# Substitutions in a minibinder against a MarR family protein

The target was a MarR family protein from Pseudomonadota: MPDGLPGGHPAVKEKTPVSAGREHLFLREEELRAAQDLLFFGYRDFTAGADAMLAEIGLGRAHHRVLHFVGRRPGLTVGELLAILDITKQSLGRVLTPLVEGGYVEQATGRADRRQRLLSLTEAGRALERRLFERQRETVIRAYREAGPAAVDGFRRVMPVS

The starting minibinder was: NSKELKKAYKAFIKASEKAKKAIEEGSPDLMMYFQEAMEKGMILYEEMQKNGKTELAKAPLFYLAKLFEAFIKASQ

Modelled complex:
Amino acid sequence: MPDGLPGGHPAVKEKTPVSAGREHLFLREEELRAAQDLLFFGYRDFTAGADAMLAEIGLGRAHHRVLHFVGRRPGLTVGELLAILDITKQSLGRVLTPLVEGGYVEQATGRADRRQRLLSLTEAGRALERRLFERQRETVIRAYREAGPAAVDGFRRVMPVS
Amino acid sequence: NSKELKKAYKAFIKASEKAKKAIEEGSPDLMMYFQEAMEKGMILYEEMQKNGKTELAKAPLFYLAKLFEAFIKASQ
């Protein structure tokens, strides 16, 4: 646990050096604690609701990522999705199979290039993706309101503006 | 160990660059890239703690806080 760093109000304690590269970084304890809260809210609270929804139907985060990108880009090719996800074709196949069999994703052959498979969400897939997105968005907004401004404010005071 | 720390660092940098680019471009994929950056940042934080680099572990926290603010602004 880091100590000696101030948090979300003016300099209560002397600055604590932070060796983040070669730059001057001065942190207050309250600001560091707010940044820690933001990170942990972002990891735990951000994902918890969506992870639970996915688990109830036998899916996980990899499936969620597919739902997201396919939903945002109707007609996305499998090749394009592989590049976006930076995973192997075998790994994507394991993720796509339950999504197609479960009725969330559909595949079509490309009209201009029959070797391409185009992906899109079904109505059920769009509904699921929307629920997952809104659950995560609500959590992110709440976490930022509670911790984000103080964490970012501390960073601005000790770092040159880019 | 040092190998895992280097791996975690590289993964965090890559994920953070994707999130930053998505913010600058107004990408609808920002939520997923931000989630990835948080995941990699948590892993890096844990690896730094395991390797006794407690002060250096503060850096990914502040980078993520900056991304958080930018994400909220881009979402309004």
């Amino acid at each position: 646990m880091p100590d000696g760093l101030p948090g979300g109000h003016p300099a209560v304690k002397e600055k604590t050096p932070v060796s983040a590269g070669r730059e001057h970084l001065f942190l207050r304890e309250e600001e560091l604690r707010a940044a820690q809260d933001l990170l942990f809210f972002g990891y735990r609270d951000f994902t918890a609701g969506a992870d639970a929804m996915l688990a109830e139907i036998g899916l996980g985060r990899a499936h969620h990522r597919v739902l997201h990108f396919v939903g945002r880009r109707p007609g996305l090719t499998v090749g394009e999705l592989l590049a976006i996800l930076d995973i192997t074709k075998q790994s994507l196949g394991r993720v796509l199979t339950p999504l197609v069999e479960g009725g969330y994703v559909e595949q079509a052959t490309g009209r201009a290039d029959r070797r391409q498979r185009l992906l899109s969400l079904t109505e059920a897939g769009r509904a699921l993706e929307r629920r997952l997105f809104e659950r995560q968005r609500e959590t992110v907004i709440r976490a930022y309101r509670e911790a984000g401004p103080a964490a970012v404010d501390g960073f601005r005071r000790v770092m040159p503006v880019s | 160990n040092s190998k895992e720390l280097k791996k975690a660092y590289k993964a965090f940098i890559k994920a953070s660059e994707k999130a930053k680019k998505a913010i600058e471009e107004g990408s609808p994929d920002l939520m997923m890239y931000f989630q990835e950056a948080m995941e990699k940042g948590m892993i890096l934080y844990e690896e730094m703690q395991k390797n006794g680099k407690t002060e250096l572990a503060k850096a990914p926290l502040f980078y993520l806080a900056k991304l958080f603010e930018a994400f909220i602004k881009a979402s309004q």

All structures and binding effects here were computed, not measured, and may be mistaken.

## Helix 3 and its neighbor, helix 2

The first design made L61Q+K66Y in binder helix 3. L61 had rested against target A35, Q36 and L39, while K66 lay against target F155, near the like charge of R156. With L61Q+K66Y, the binder was predicted to grip the target worse, so the starting sequence remained the parent, the design on which further substitutions were made.

The binder repositioned, Q61 lost target A35, and Y66 found no lasting partner. Binder F62 and F68 also let go of target L27 and Y144, respectively. Reduced hydrophobic contact was a plausible cause, though neither substitution could be singled out.

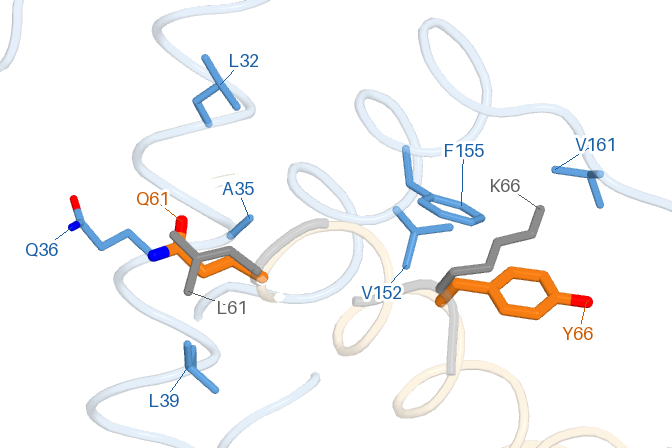
L61Q+K66Y near target A35, Q36, L39 and F155, with old side chains in gray, new ones in orange and target residues in blue. Dashes in these pictures mark polar contacts in a single prediction; the text follows the consensus of the predictions, so the two can differ.

Next came M38F+E69F. In helix 2, M38 had touched target G42. In helix 3, E69 had met target Y144 and V152 and formed a salt bridge with R156. For predicted binding, the pair was inconsequential, and it was not kept.

F38 reached target L39 and Y43, and F69 settled among target L38, A147, A151 and V152. As the binder moved, its D29 gained a salt bridge to target R72, but its E39 and M42 lost target Y43. Gains and losses may have canceled.

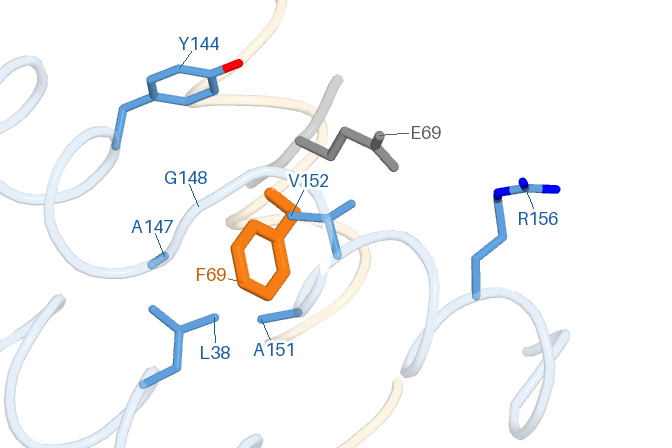
E69F with target L38, Y144, A147, A151, V152 and R156.

## Helix 2, the preceding loop and nearby helix 1

E39G removed a helix 2 side chain that had lain against target Y43 and formed salt bridges with R61 and R65. Predicted affinity was compromised, and the parent stayed. The complex could not be modeled reliably, so no new contacts could be read. Glycine probably cost both the charge pairing and some helix stability.

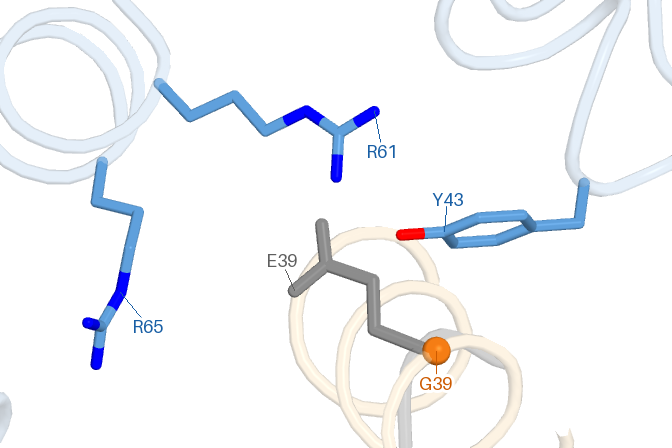
E39G with target Y43, R61 and R65.

D29E lengthened an acidic residue in the loop before helix 2. D29 had hydrogen bonded to target H68, touched F69 and paired with the charge of R73. The binder with D29E was a weaker predicted hit than the parent and was dropped. Its placement on the target was also uncertain. Since the charge was unchanged, the likely problem was that a longer side chain misplaced the carboxylate.

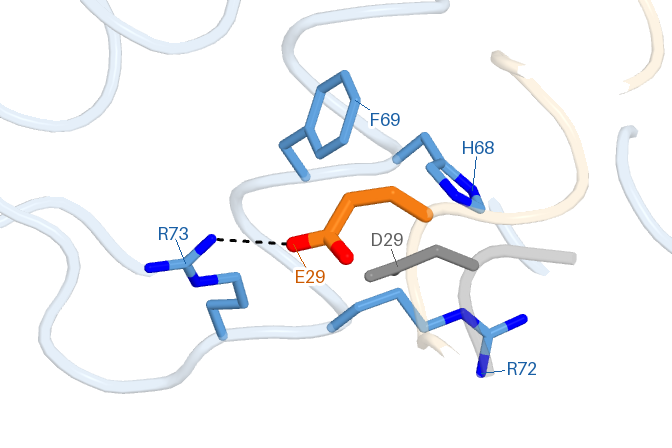
D29E with target H68, F69, R72 and R73.

N1D+E39D changed the binder's first residue, which had no stable target partner, and shortened the glutamate facing target Y43, R61 and R65. With N1D+E39D, the binder was predicted to grip better, and it became the parent.

D1 stayed out of contact. D39 kept the salt bridge to target R61 and hydrogen bonded to Y43. In the adjusted arrangement, that same target tyrosine gained a backbone hydrogen bond with binder Q35 and a contact with binder F68. The shorter acid may have let the binder settle around Y43, although E39D was never tested alone.

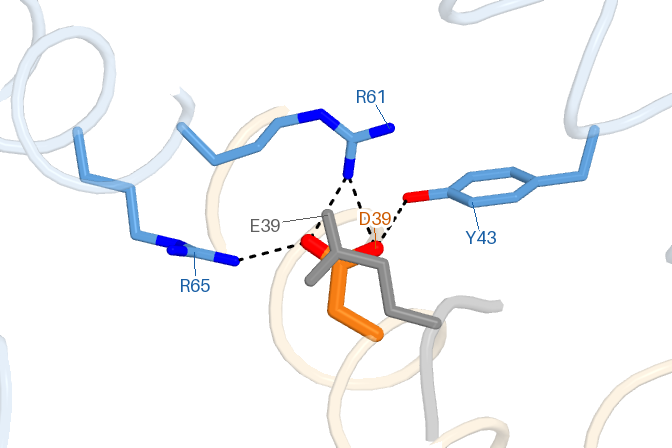
E39D with target Y43, R61 and R65.

F34L replaced a helix 2 ring that now sat against target Y43 and F46. For predicted binding, it was very harmful, and F34 was retained. Leucine held neither aromatic partner. Binder Q35 and F68 lost their new links to target Y43, and binder L61 lost target Q36. The broad phenyl ring apparently helped seat the binder in a way that leucine could not.

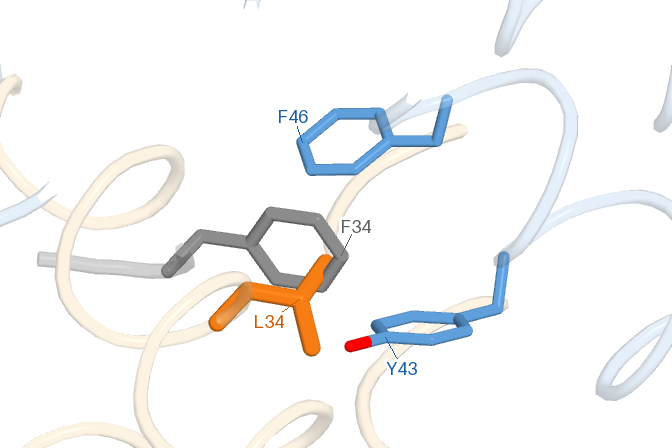
F34L beside target Y43 and F46.

One helical turn along, M38S replaced a methionine that touched target L39 and Y43 in this parent. Predicted affinity was severely compromised, so the design was discarded. No dependable bound structure emerged, but a small polar serine would be expected to cover this hydrophobic patch poorly.

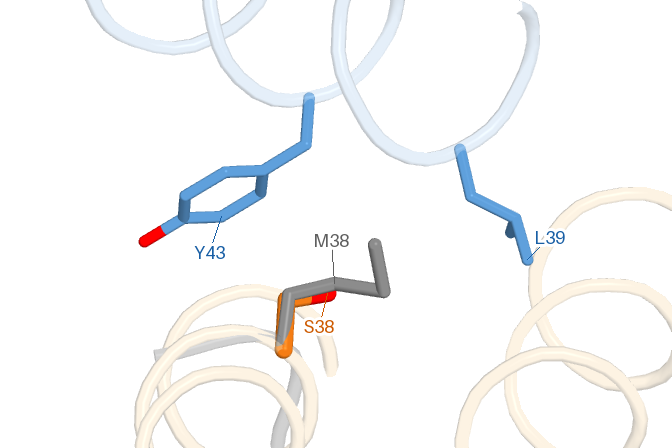
M38S beside target L39 and Y43.

In helix 1, K18R changed a lysine that only grazed target I84 and D86. The binder with K18R was computed to be a hit comparable to the parent, and K18 stayed. The arginine hydrogen bonded to the backbone of target I84, but at the rim of an interface such a bond may do little more than replace one to water.

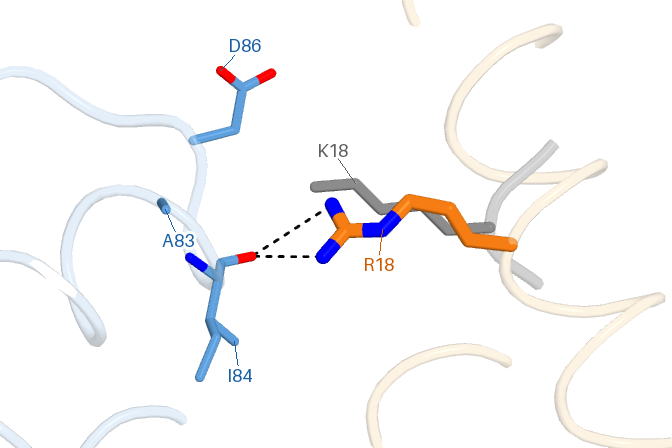
K18R with target A83, I84 and D86.

Back in helix 2, D39Y replaced the aspartate that hydrogen bonded to target Y43 and formed a salt bridge with R61. With D39Y, the modeled grip was worse, and D39 was kept.

Tyrosine leaned on both target residues but made neither polar interaction, and binder Q35 and F68 again lost their links to target Y43. Together with the glycine result, this suggested that position 39 needed a well-placed negative charge, which bulk could not replace.

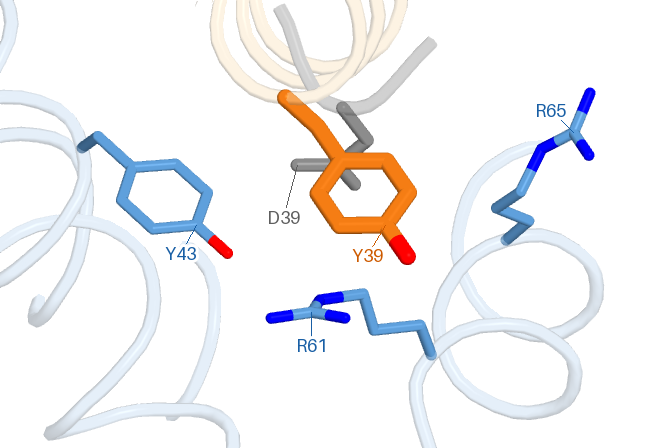
D39Y with target Y43, R61 and R65.

E36M swapped out a helix 2 glutamate that had only brushed target R65. For predicted binding, it was beneficial, and this design became the parent.

M36 lay against target R65, F69 and L85. The binder shifted, with its K18 gaining a hydrogen bond to the backbone of target A83 and its P28 a backbone hydrogen bond to target R72. Despite the nearby arginine, this site seemed to favor a flexible nonpolar chain that could reach the hydrophobic residues beside it.

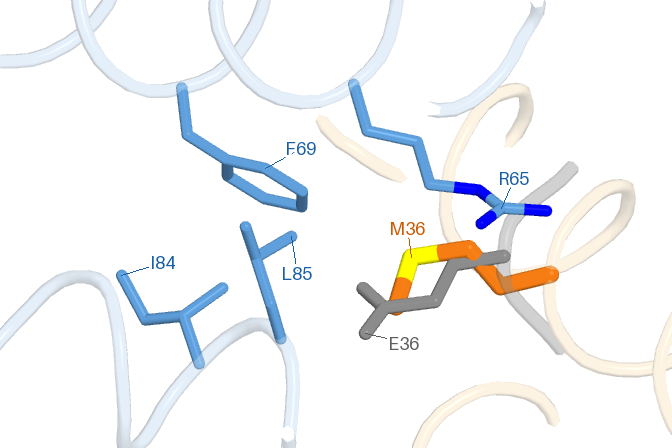
E36M with target R65, F69, I84 and L85.

Y9W+Q35M paired a helix 1 position outside the interface with a helix 2 position inside it. Q35 had hydrogen bonded to target Q136 and made the backbone hydrogen bond with target Y43. Predicted affinity was essentially unaltered, and neither substitution was carried forward.

W9 remained out of contact. M35 kept the backbone bond and traded the other for packing against target F46 and Q136, while binder F34 lost target F46. That looked like an even exchange, though any separate effect of W9 was unknown.

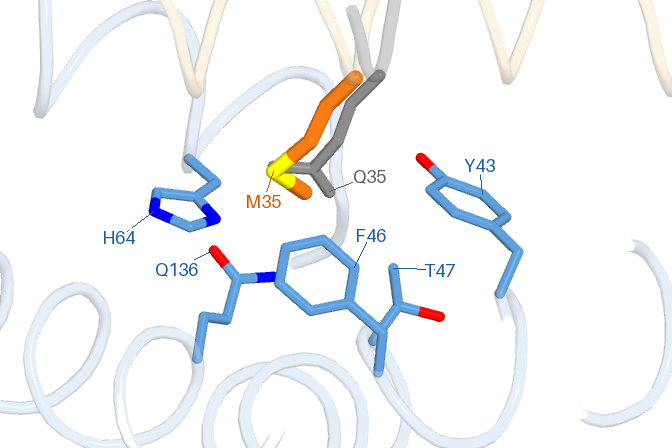
Q35M with target Y43, F46, T47, H64 and Q136.

## The N-terminal part of helix 3

F62I replaced a binder ring that lay against target H24, L27 and F155. The binder with F62I was predicted to be about as good a hit as the parent, which stayed in place. Isoleucine made no persistent target contact, and the bond between binder P28 and target R72 disappeared. The ring's contacts apparently contributed less than the structure suggested.

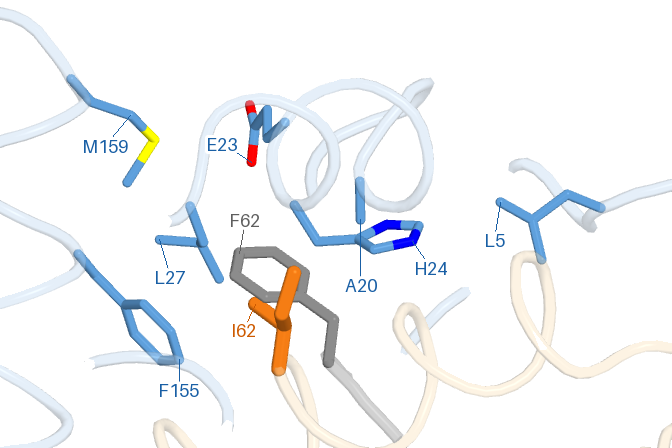
F62I with target H24, L27, F155 and M159.

F62T put a small polar residue in place of the same ring, opposite target H24, L27 and F155. With F62T, the predicted grip was about the same, and the parent was again retained. T62 touched target L27, and a change in docking brought binder F68 against target Y144. Two quite different replacements thus pointed to a tolerant position.

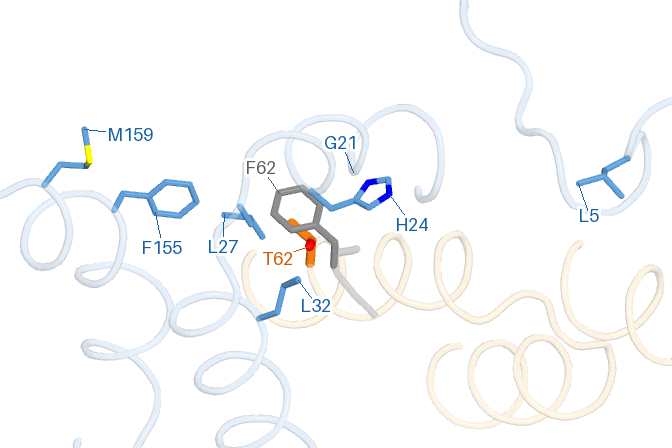
F62T with target H24, L27, L32 and F155.

Y9H+A59S changed residues in helices 1 and 3, neither of which consistently touched the target. For predicted binding, the combination was harmful, and it was dropped.

The new residues also stayed off the target, but the binder moved. Its L61 gained target F40 and its F68 gained target L39, while its F34 lost target Y43 and F46 and its K58 lost target L32. The more polar side chains may have disturbed the binder's own helix packing and displaced F34, but their separate roles were unresolved.

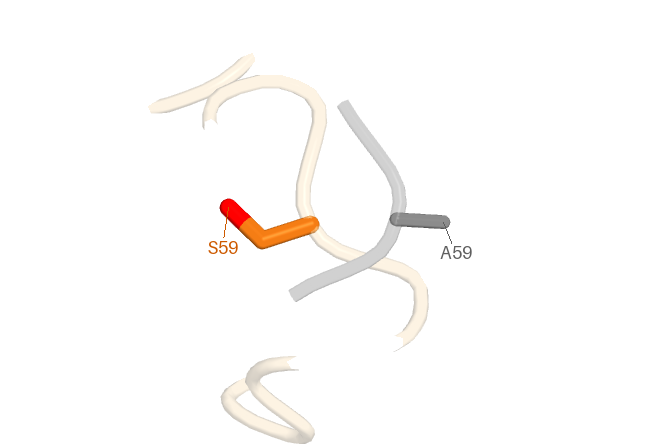
A59S with the old binder overlaid on the new pose and no target residue near enough to draw.

P60L replaced a helix 3 proline that had no regular contact with the target. Predicted affinity improved, making this design the parent.

L60 did not engage the target either, but the binder resettled and neighboring L61 reached target F40. That contact had also appeared with Y9H+A59S, so it hardly explained the gain alone. Proline lacks the backbone NH used in helical hydrogen bonds, and leucine may have allowed a more regular helix.

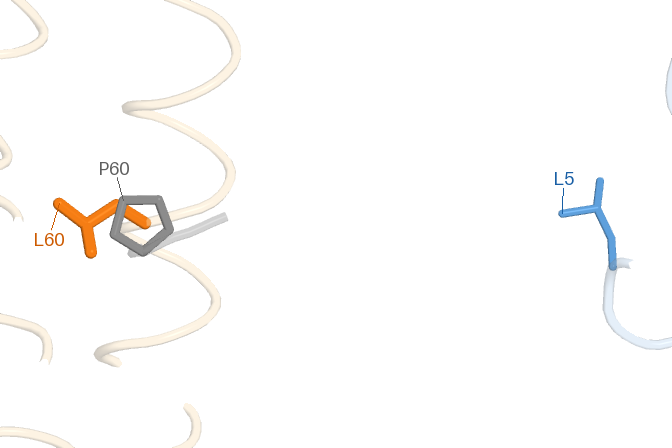
P60L with target L5.

## Helix 2 and its loop revisited

F34L+M38V reduced two helix 2 side chains. F34 had contacted target Y43 and F46, and M38 had touched target Y43. The binder with both substitutions was a weaker predicted hit than the parent and was set aside.

In the shifted complex, V38 still met target Y43, whereas L34 lost both aromatic partners. This fit the earlier result for F34L alone, although the different parent left valine's own effect unclear.

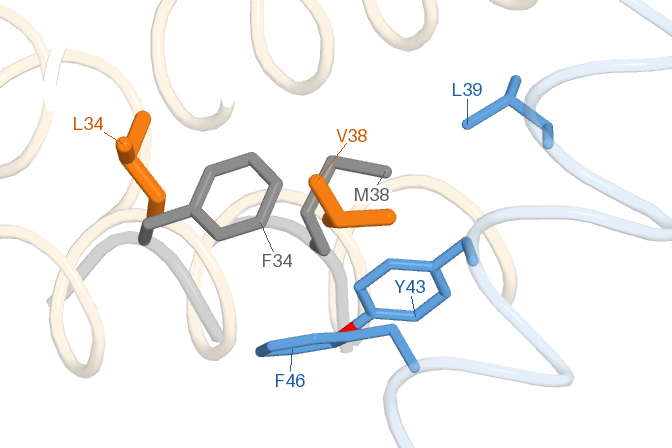
F34L+M38V with target L39, Y43 and F46.

M36L put a branched side chain where methionine had spanned target R65, F69 and L85. With M36L, the binder was predicted to grip much worse, so M36 stayed.

Leucine retained only target R65. Binder D29 gained some packing against target H68, but binder K18 lost its bond to target A83 and binder Y33 lost target I84. Hydrophobicity alone seemed insufficient here, with methionine's length and flexibility probably supplying the fit.

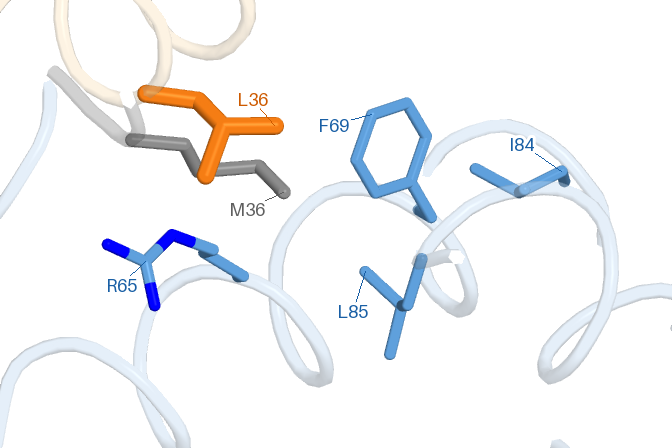
M36L with target R65, F69, I84 and L85.

D29Q placed a longer, neutral residue at the loop position that engaged target H68, F69 and R73. For predicted binding, it was harmful, and D29 was retained. Glutamine touched all of these and target R72, but lacked the hydrogen bond to H68 and the salt bridge to R73. Read alongside D29E, this suggested that aspartate's short reach mattered, probably together with its charge.

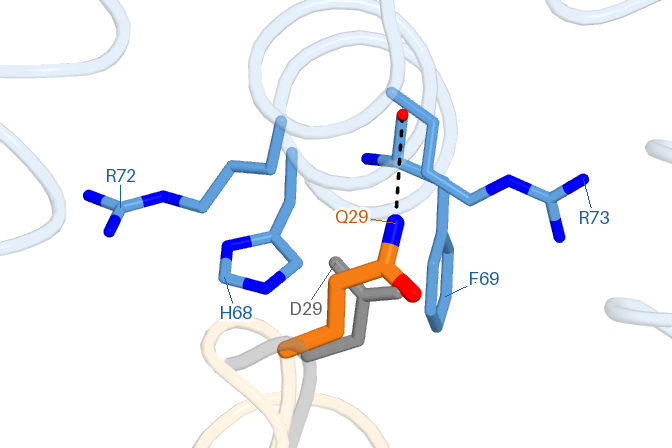
D29Q with target H68, F69, R72 and R73.

## The C-terminal part of helix 3

K73G removed a binder lysine that had no sustained contact with the target. Predicted affinity was effectively unaltered, and the substitution was not adopted. G73 came just within reach of target Y144 and V152, and the binder's movement brought its I72 against target A143. So near the end of the helix, glycine's flexibility may have cost little.

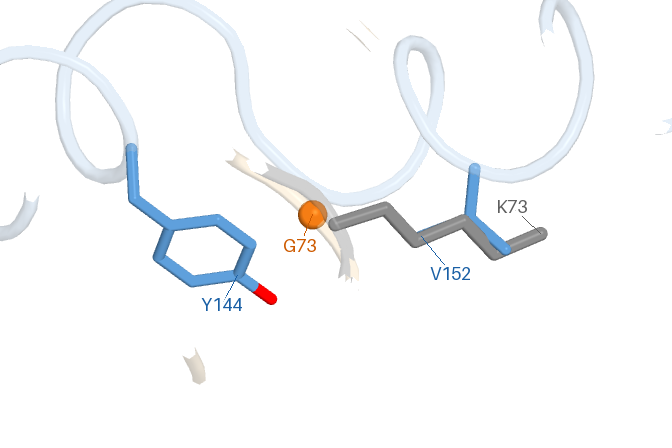
K73G near target Y144 and V152, with the old binder overlaid on the new pose.

## What the target wanted from a binder

The best design carried N1D+E36M+E39D+P60L. It was predicted to bind far better than the start, and its interface was modeled with confidence.

Its sequence was: DSKELKKAYKAFIKASEKAKKAIEEGSPDLMMYFQMAMDKGMILYEEMQKNGKTELAKALLFYLAKLFEAFIKASQ

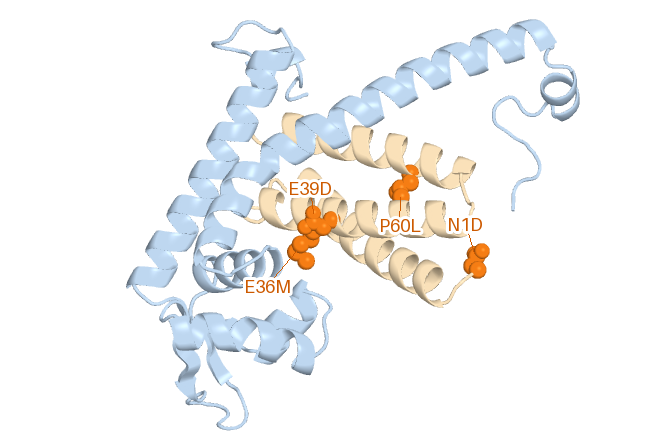
The whole final complex, with the target in pale blue, the binder in pale orange and side chains that differ from the start as orange spheres.

The predictions favored an interface carried by binder helix 2 and the loop before it. Its nonpolar positions did best with an aromatic ring at 34 against target Y43 and F46, a sizable hydrophobic residue at 38 against target Y43, and a long, flexible methionine at 36 reaching target F69 and L85. Short acids suited the basic sites, with binder D29 facing target H68 and R73, and binder D39 facing target Y43, R61 and R65.

In helix 3, the predictions favored leucine over proline at 60. Keeping binder L61 against target Q36, L39 and F40 also looked prudent, though it was only changed as part of a pair. Binder positions 18, 62 and 73 tolerated the substitutions tried.

The predicted changes to avoid were lengthening D29, removing the acid at 39, putting serine at 38, and treating leucine as a stand-in for F34 or M36. At these central positions, a side chain's length and shape appeared to matter alongside its chemical class.